Interviewer: The target is a cupin domain-containing protein from Balneolaceae: MAKKEGQFFTKEKTKVETLERGIHHWFSRPDITESDDLIVVKVDLEPGGGHPFHIHPTMDEVIYIISGQAEQWLEKDVKNLGPGEAVYIPKKMVHATFNSGKEALSFLAILSPAADLEGSMVYVDKEEPWKSLKKSAN

The starting nanobody, numbered sequentially along its chain, is: QVKLEESGGGLVQAGGSLRLSCAASGSLSRFLFVGWFRQAPGKEREFVADILIPLDITYYADSVKGRFTIYRDNYKNTVYLQMNSLKPEDTAVYYCNAIELGSSDEYWGQGTQVTVSS

Designer: All structures and binding outcomes here are computer predictions, not measurements.

Interviewer: Tell me whether D50Y, L101A and S103H together leave the nanobody binding better or worse.

Designer: Far worse, by prediction, with no reliable pose. The binder's D50 in CDR2 forms a salt bridge with target K92, which neutral tyrosine cannot keep. In CDR3, alanine shortens L101, which rests on target P129 and W130, while S103 only grazes target E75. No single swap can be blamed, and the starting design remains the parent.

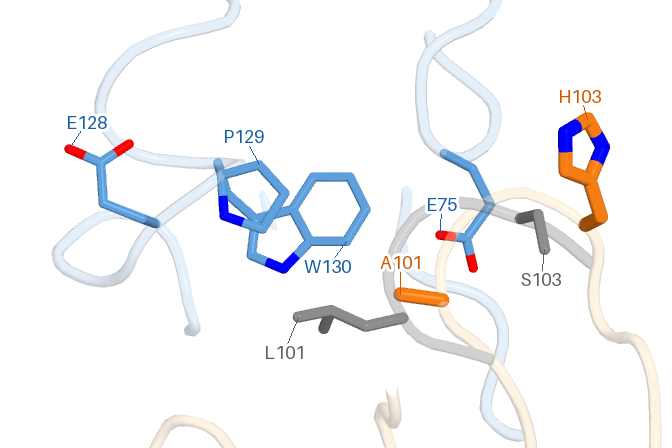
L101A and S103H near target E75, E128, P129 and W130, with old side chains gray, new ones orange and target residues blue. In every panel, a dashed line is a polar contact in that particular model; only those that persist from model to model count as bonds in the text.

Interviewer: Is I99V an upgrade over the parent?

Designer: No, it's a predicted downgrade, and the pose becomes uncertain. The binder's I99 in CDR3 lies against target K92. Valine is one carbon shorter and may not reach the lysine as well.

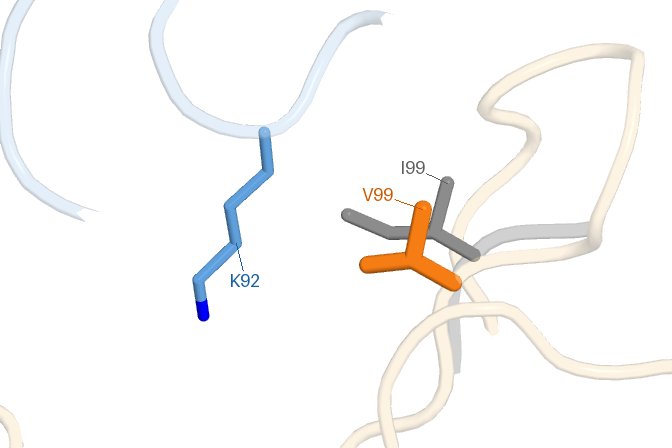
I99V beside target K92.

Interviewer: Is it true that L52H with P54H would leave binding unaffected?

Designer: No, predicted binding drops sharply, and no dependable pose emerges. In the binder's CDR2, L52 packs against target I55, and P54 brushes target E127. A polar ring may suit I55 poorly, and losing proline may loosen the loop.

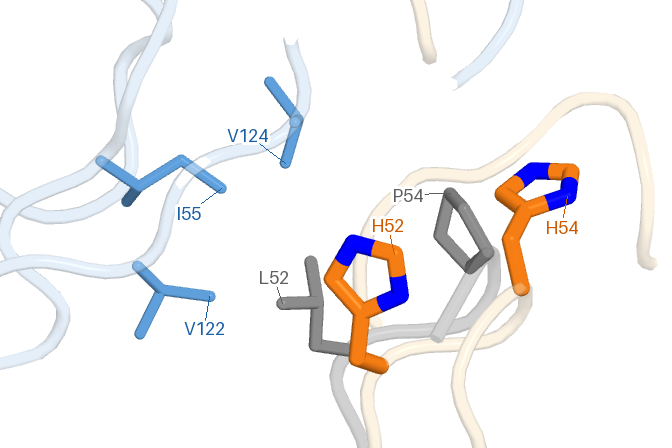
L52H and P54H laid onto the parent's pose, near target I55, V122 and V124.

Interviewer: Can S104R be regarded as beneficial for engaging the target?

Designer: No, it's predicted to be detrimental. The binder's S104 in CDR3 only skims target M93, and the arginine variant has no trustworthy pose. So slight an original contact doesn't explain the loss.

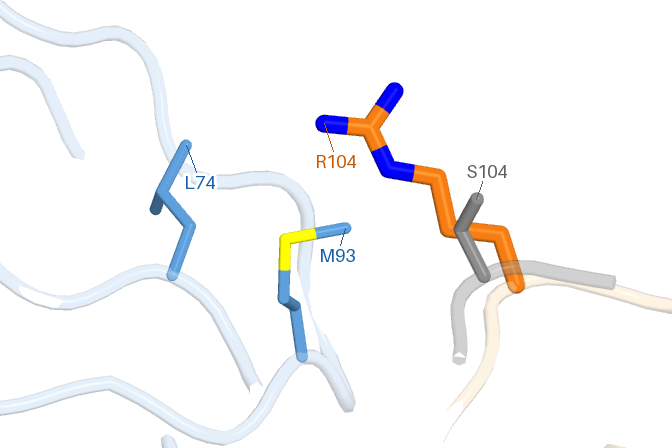
S104R near target L74 and M93.

Interviewer: If the R30D variant were made, would it lose grip?

Designer: No, its predicted grip stays about the same. Neither residue at this CDR1 position makes lasting contact with the target, which probably explains why reversing the charge matters so little. The parent is still the starting design.

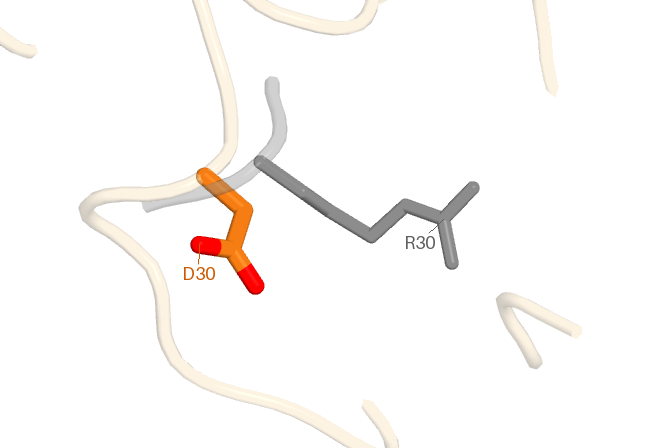
R30D, with no target residue close enough to be drawn.

Interviewer: Could F33W cost the binder some grip?

Designer: No, the modelled grip tightens greatly. The binder's F33 in CDR1 packs against target I55 and K92. Tryptophan keeps both, reaches target P57 and forms a hydrogen bond to the K92 backbone. Its larger ring and its NH donor, which phenylalanine lacks, plausibly explain the gain, even though binder I99 loses touch with K92. This becomes the parent.

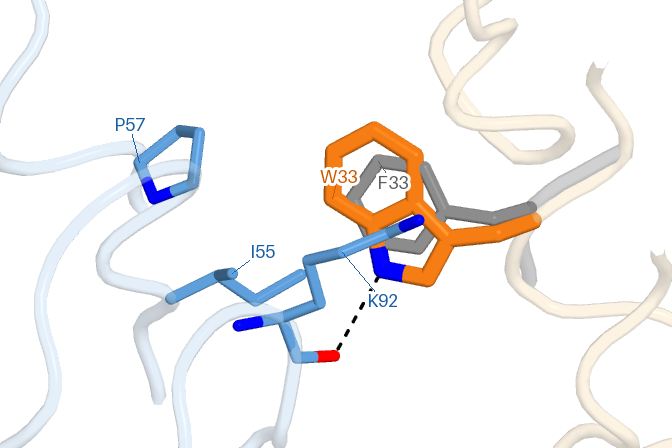
F33W among target I55, P57 and K92.

Interviewer: Tell me whether E100D with S104W leaves binding better or worse.

Designer: Better, as computed. In this parent, the binder's S104 hydrogen-bonds to target E75. Tryptophan trades that bond for broad packing across target E75, P90, K92 and M93, and the backbone of binder G102 now bonds to E75. Position 100, also in CDR3, has no steady contact with either side chain. That makes W104 the likelier contributor, though the pair isn't separated. Both swaps carry forward.

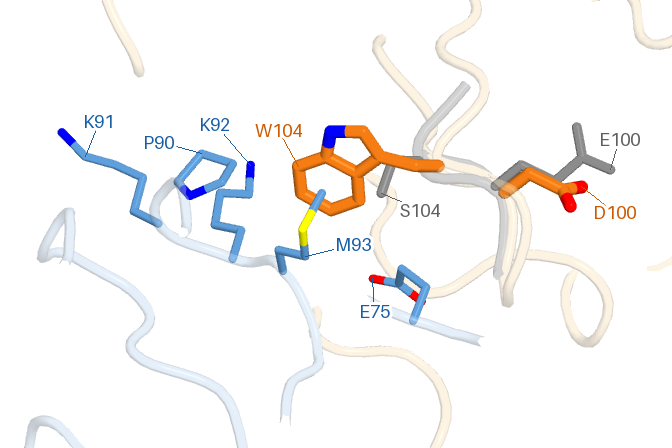
S104W and E100D, with target E75, P90, K91, K92 and M93.

Interviewer: Is the combination of W33F, I57A and W104I an upgrade?

Designer: No, it's a large predicted downgrade, without a credible pose. Phenylalanine cannot make binder W33's hydrogen bond to target K92, and isoleucine offers less surface than W104 spreads over the target's E75, P90, K92 and M93. The binder's I57 in CDR2 hardly meets target V122, so I suspect the loss of the two tryptophans.

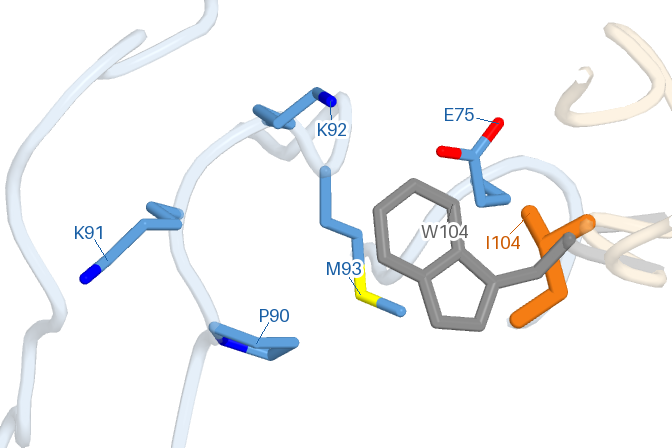
W104I laid onto the parent's pose, near target E75, P90, K91, K92 and M93.

Interviewer: Is it true that L32F, W33Y and Y59D would leave binding unaffected?

Designer: No, binding is expected to fall steeply, and the pose is unresolved. The binder's L32 in CDR1 sits against target I55 and V94, W33 bonds to the backbone of target K92, and Y59 in CDR2 rests on target P57. Phenylalanine might crowd the first site, tyrosine puts its donor in a different place, and aspartate offers proline little nonpolar surface. Any of these could matter.

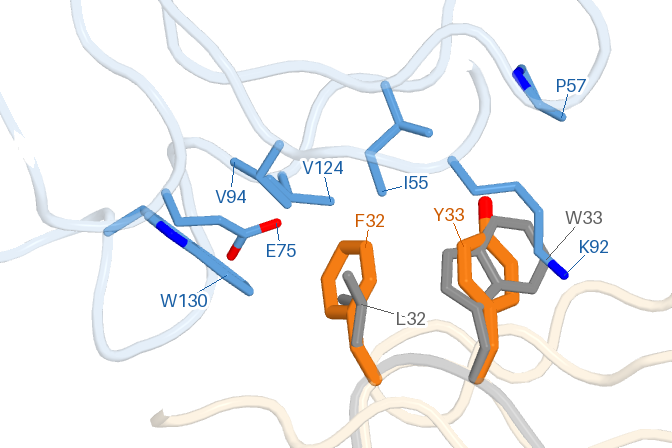
L32F and W33Y laid onto the parent's pose, with target I55, P57, E75, K92, V94, V124 and W130.

Interviewer: Can L32Q, L55K and L101K together be regarded as beneficial?

Designer: Yes, they're predicted to be beneficial. The binder's Q32 retains leucine's packing on target I55 and V94 and adds a hydrogen bond to target W130. In CDR2, binder L55 simply leans on target E127, whereas K55 forms a salt bridge with it, bonds to the backbone of target Y123 and packs against target V122. Binder K101 keeps target P129 but gives up W130. Elsewhere, binder I57 settles on V122, and L52 leaves target I55.

Glutamine and lysine seem useful because their carbon chains can pack while their tips find polar partners. The credit belongs to the set, and all three enter the parent.

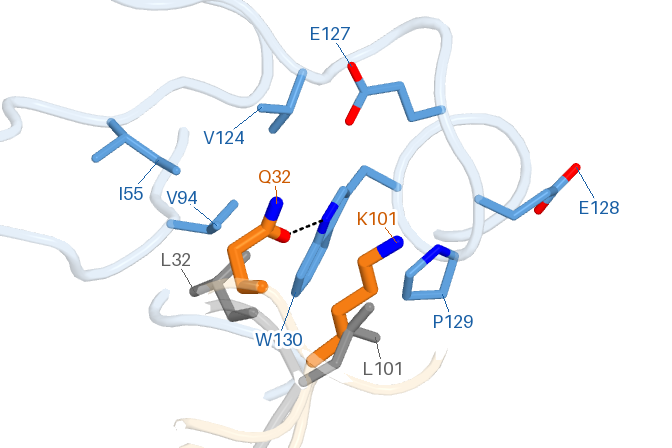
L32Q and L101K, with target I55, V94, V124, E127, E128, P129 and W130.

Interviewer: If the variant with I53S and Y59R were made, would it lose grip?

Designer: Yes, its predicted grip loosens greatly, leaving no reliable pose. The binder's I53 in CDR2 has only a glancing contact with target E127, though it might help shape the loop. Arginine replaces binder Y59's ring on target P57 with a flexible, charged chain, probably a poorer partner for proline.

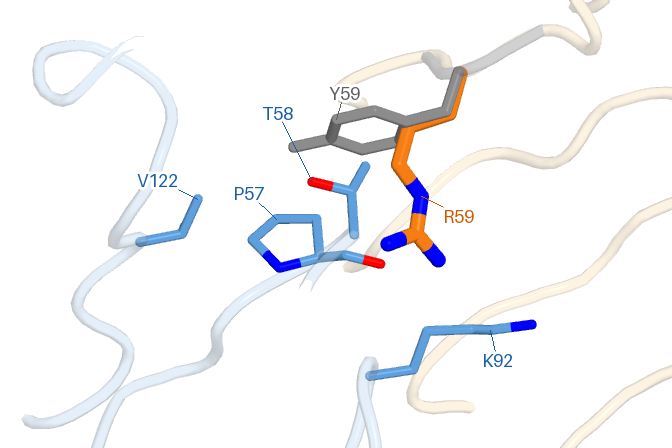
Y59R laid onto the parent's pose, near target P57, T58, K92 and V122.

Interviewer: Could W33Y, P54R and G102R cost the binder some grip?

Designer: Yes, a great deal in the prediction, and the placement becomes doubtful. In the parent, binder W33 spans target I55, P57 and K92, P54 packs against target E127, and the G102 backbone bonds to target E75. Arginines might look attractive near those glutamates, but replacing proline and glycine also changes the shapes a loop can adopt. Their effects can't be untangled from the smaller ring at 33.

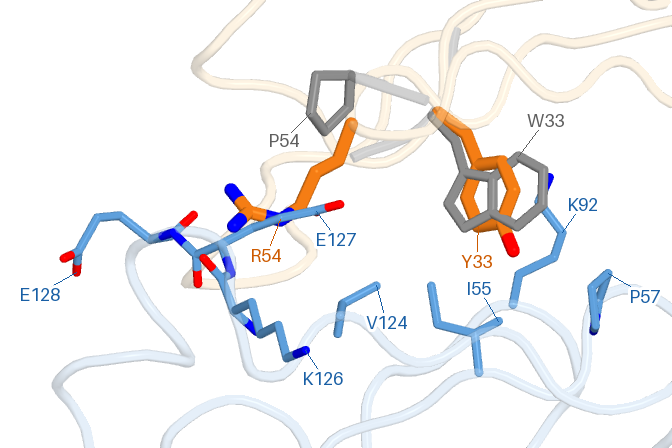
W33Y and P54R laid onto the parent's pose, with target I55, P57, K92, V124, K126, E127 and E128.

Interviewer: Tell me whether Q32L with W33F leaves binding better or worse.

Designer: Worse, by prediction. Both restore the binder's starting residues. L32 packs against target I55, V94 and W130 but lacks glutamine's hydrogen bond to W130. F33 holds target I55 and K92 but loses P57 and the backbone bond. Binder L52 regains target I55 and K101 reaches W130, yet that packing apparently doesn't compensate.

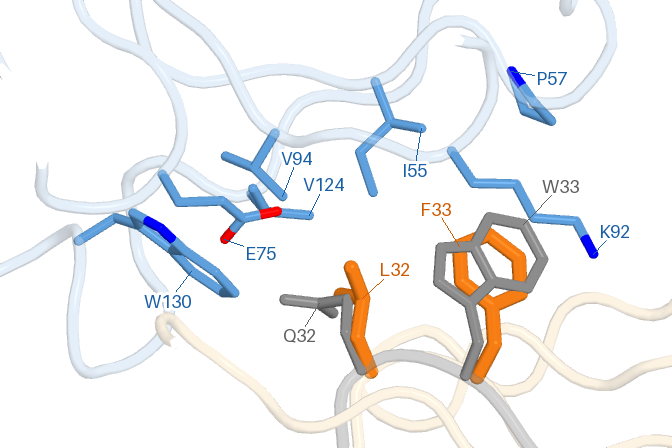
Q32L and W33F, with target I55, P57, E75, K92, V94, V124 and W130.

Interviewer: Is the set W33Y, I53T and K55R an upgrade?

Designer: No, it's a major computed downgrade, with no convincing pose. Tyrosine again replaces binder W33 at target I55, P57 and K92, while I53 only brushes target E127. Arginine preserves binder K55's charge, but its broader tip may not reproduce the fit to target V122, Y123 and E127. W33Y never appears alone, so its share is uncertain.

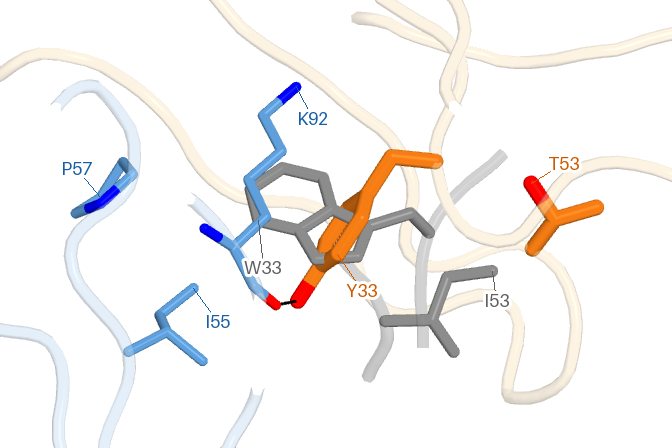
W33Y and I53T, with target I55, P57 and K92.

Interviewer: Is it true that Y59I would leave binding unaffected?

Designer: No, predicted binding drops heavily, and the pose cannot be trusted. This swap isolates the binder residue resting on target P57. Isoleucine is hydrophobic, so that property alone seems insufficient. Tyrosine's reach and flat face probably matter, as aromatic rings often stack well on proline.

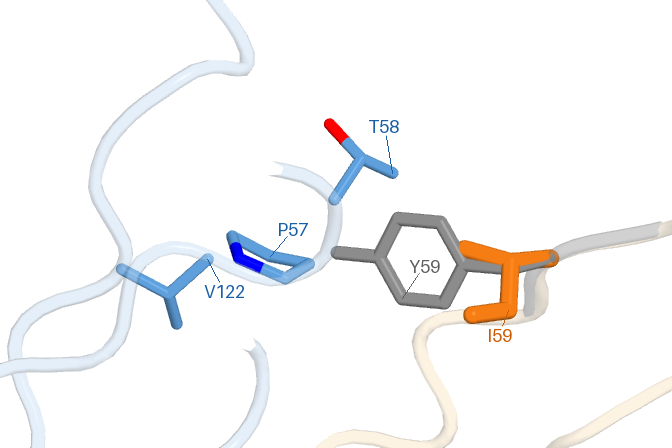
Y59I laid onto the parent's pose, near target P57, T58 and V122.

Interviewer: Can G102R alone be regarded as beneficial?

Designer: No, it's modelled as detrimental. The binder's R102 packs against target P129, but glycine's backbone bond to target E75 is gone. Binder W104 also leaves target K92 and picks up V94 and W130. Glycine may permit a CDR3 shape that serves both E75 and K92.

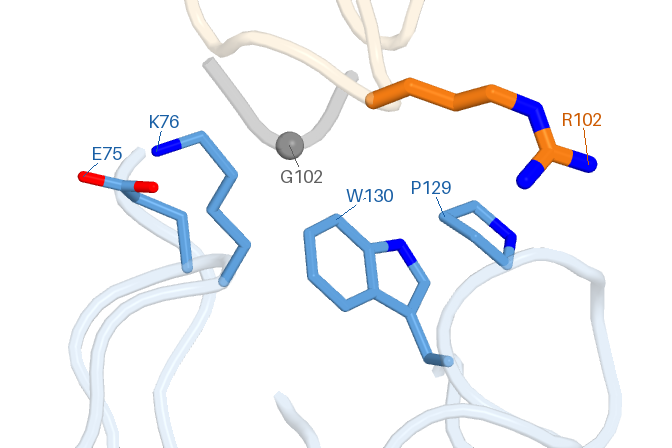
G102R near target E75, K76, P129 and W130.

Interviewer: If the variant with L52Y, Y59H and K101P were made, would it lose grip?

Designer: Yes, its expected grip loosens greatly, despite some new contacts. Binder L52 packs against target V122, whereas Y52 meets target I55 and V124 and hydrogen-bonds to E127, which binder K55 now packs against. Binder H59 keeps target P57 and adds T58. But P101 loses lysine's contact with target P129 and merely grazes E75 and W130, and binder Q32 loses target I55, V94 and W130 altogether. Those losses may outweigh the gains, though no one swap can be singled out.

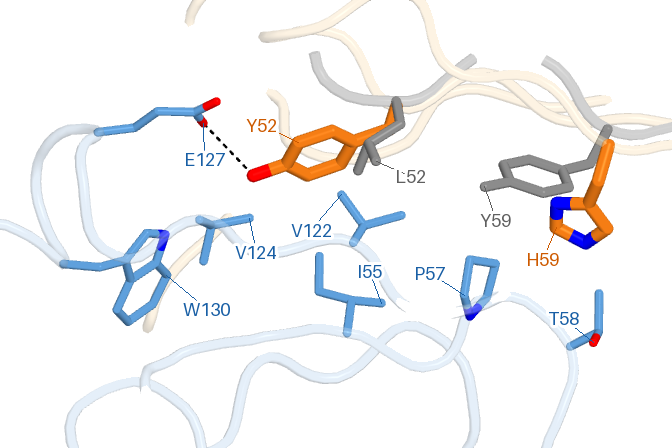
L52Y and Y59H, with target I55, P57, T58, V122, V124, E127 and W130.

Interviewer: Which design comes out best overall?

Designer: The one carrying L32Q, F33W, L55K, E100D, L101K and S104W. It has a confidently modelled interface and is predicted to bind far better than the start: QVKLEESGGGLVQAGGSLRLSCAASGSLSRFQWVGWFRQAPGKEREFVADILIPKDITYYADSVKGRFTIYRDNYKNTVYLQMNSLKPEDTAVYYCNAIDKGSWDEYWGQGTQVTVSS

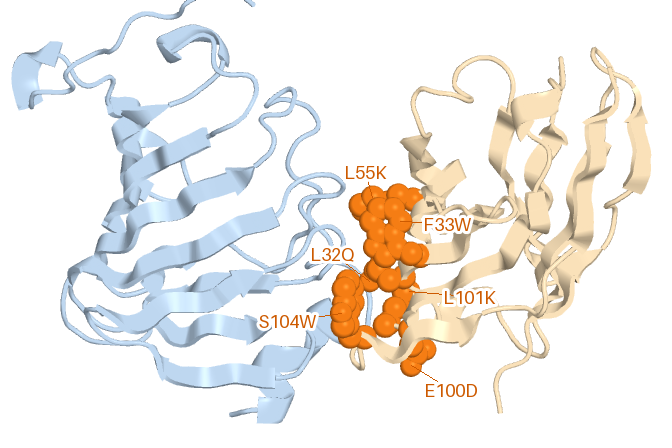
The whole final complex, with the target pale blue, the binder pale orange and side chains that differ from the start as orange spheres.

Interviewer: What does this target want from a binder?

Designer: The predictions favor packing combined with well-placed polar bonds, mostly against the target's loops. The clearest preferences are tryptophan at binder 33, covering target I55 and P57 and bonding to the K92 backbone, and tyrosine at 59, against P57. Binder D50 supplies a negative partner for K92. In CDR3, they favor glycine at 102, with its backbone bonding to target E75, and a broad ring at 104 across E75, K92 and M93.

As a group, they also favor long side chains with polar tips: binder Q32 at target I55, V94 and W130, K55 at V122, Y123 and E127, and K101 at P129. Binder L52 and I57 add nonpolar packing on target V122, and P54 rests on E127.

They argue against smaller rings at binder 33, isoleucine at 59 and arginine at 102, and, in the starting design, against valine at 99 or arginine at 104. Evidence from grouped swaps is less certain, and whether any of these designs really binds is unknown.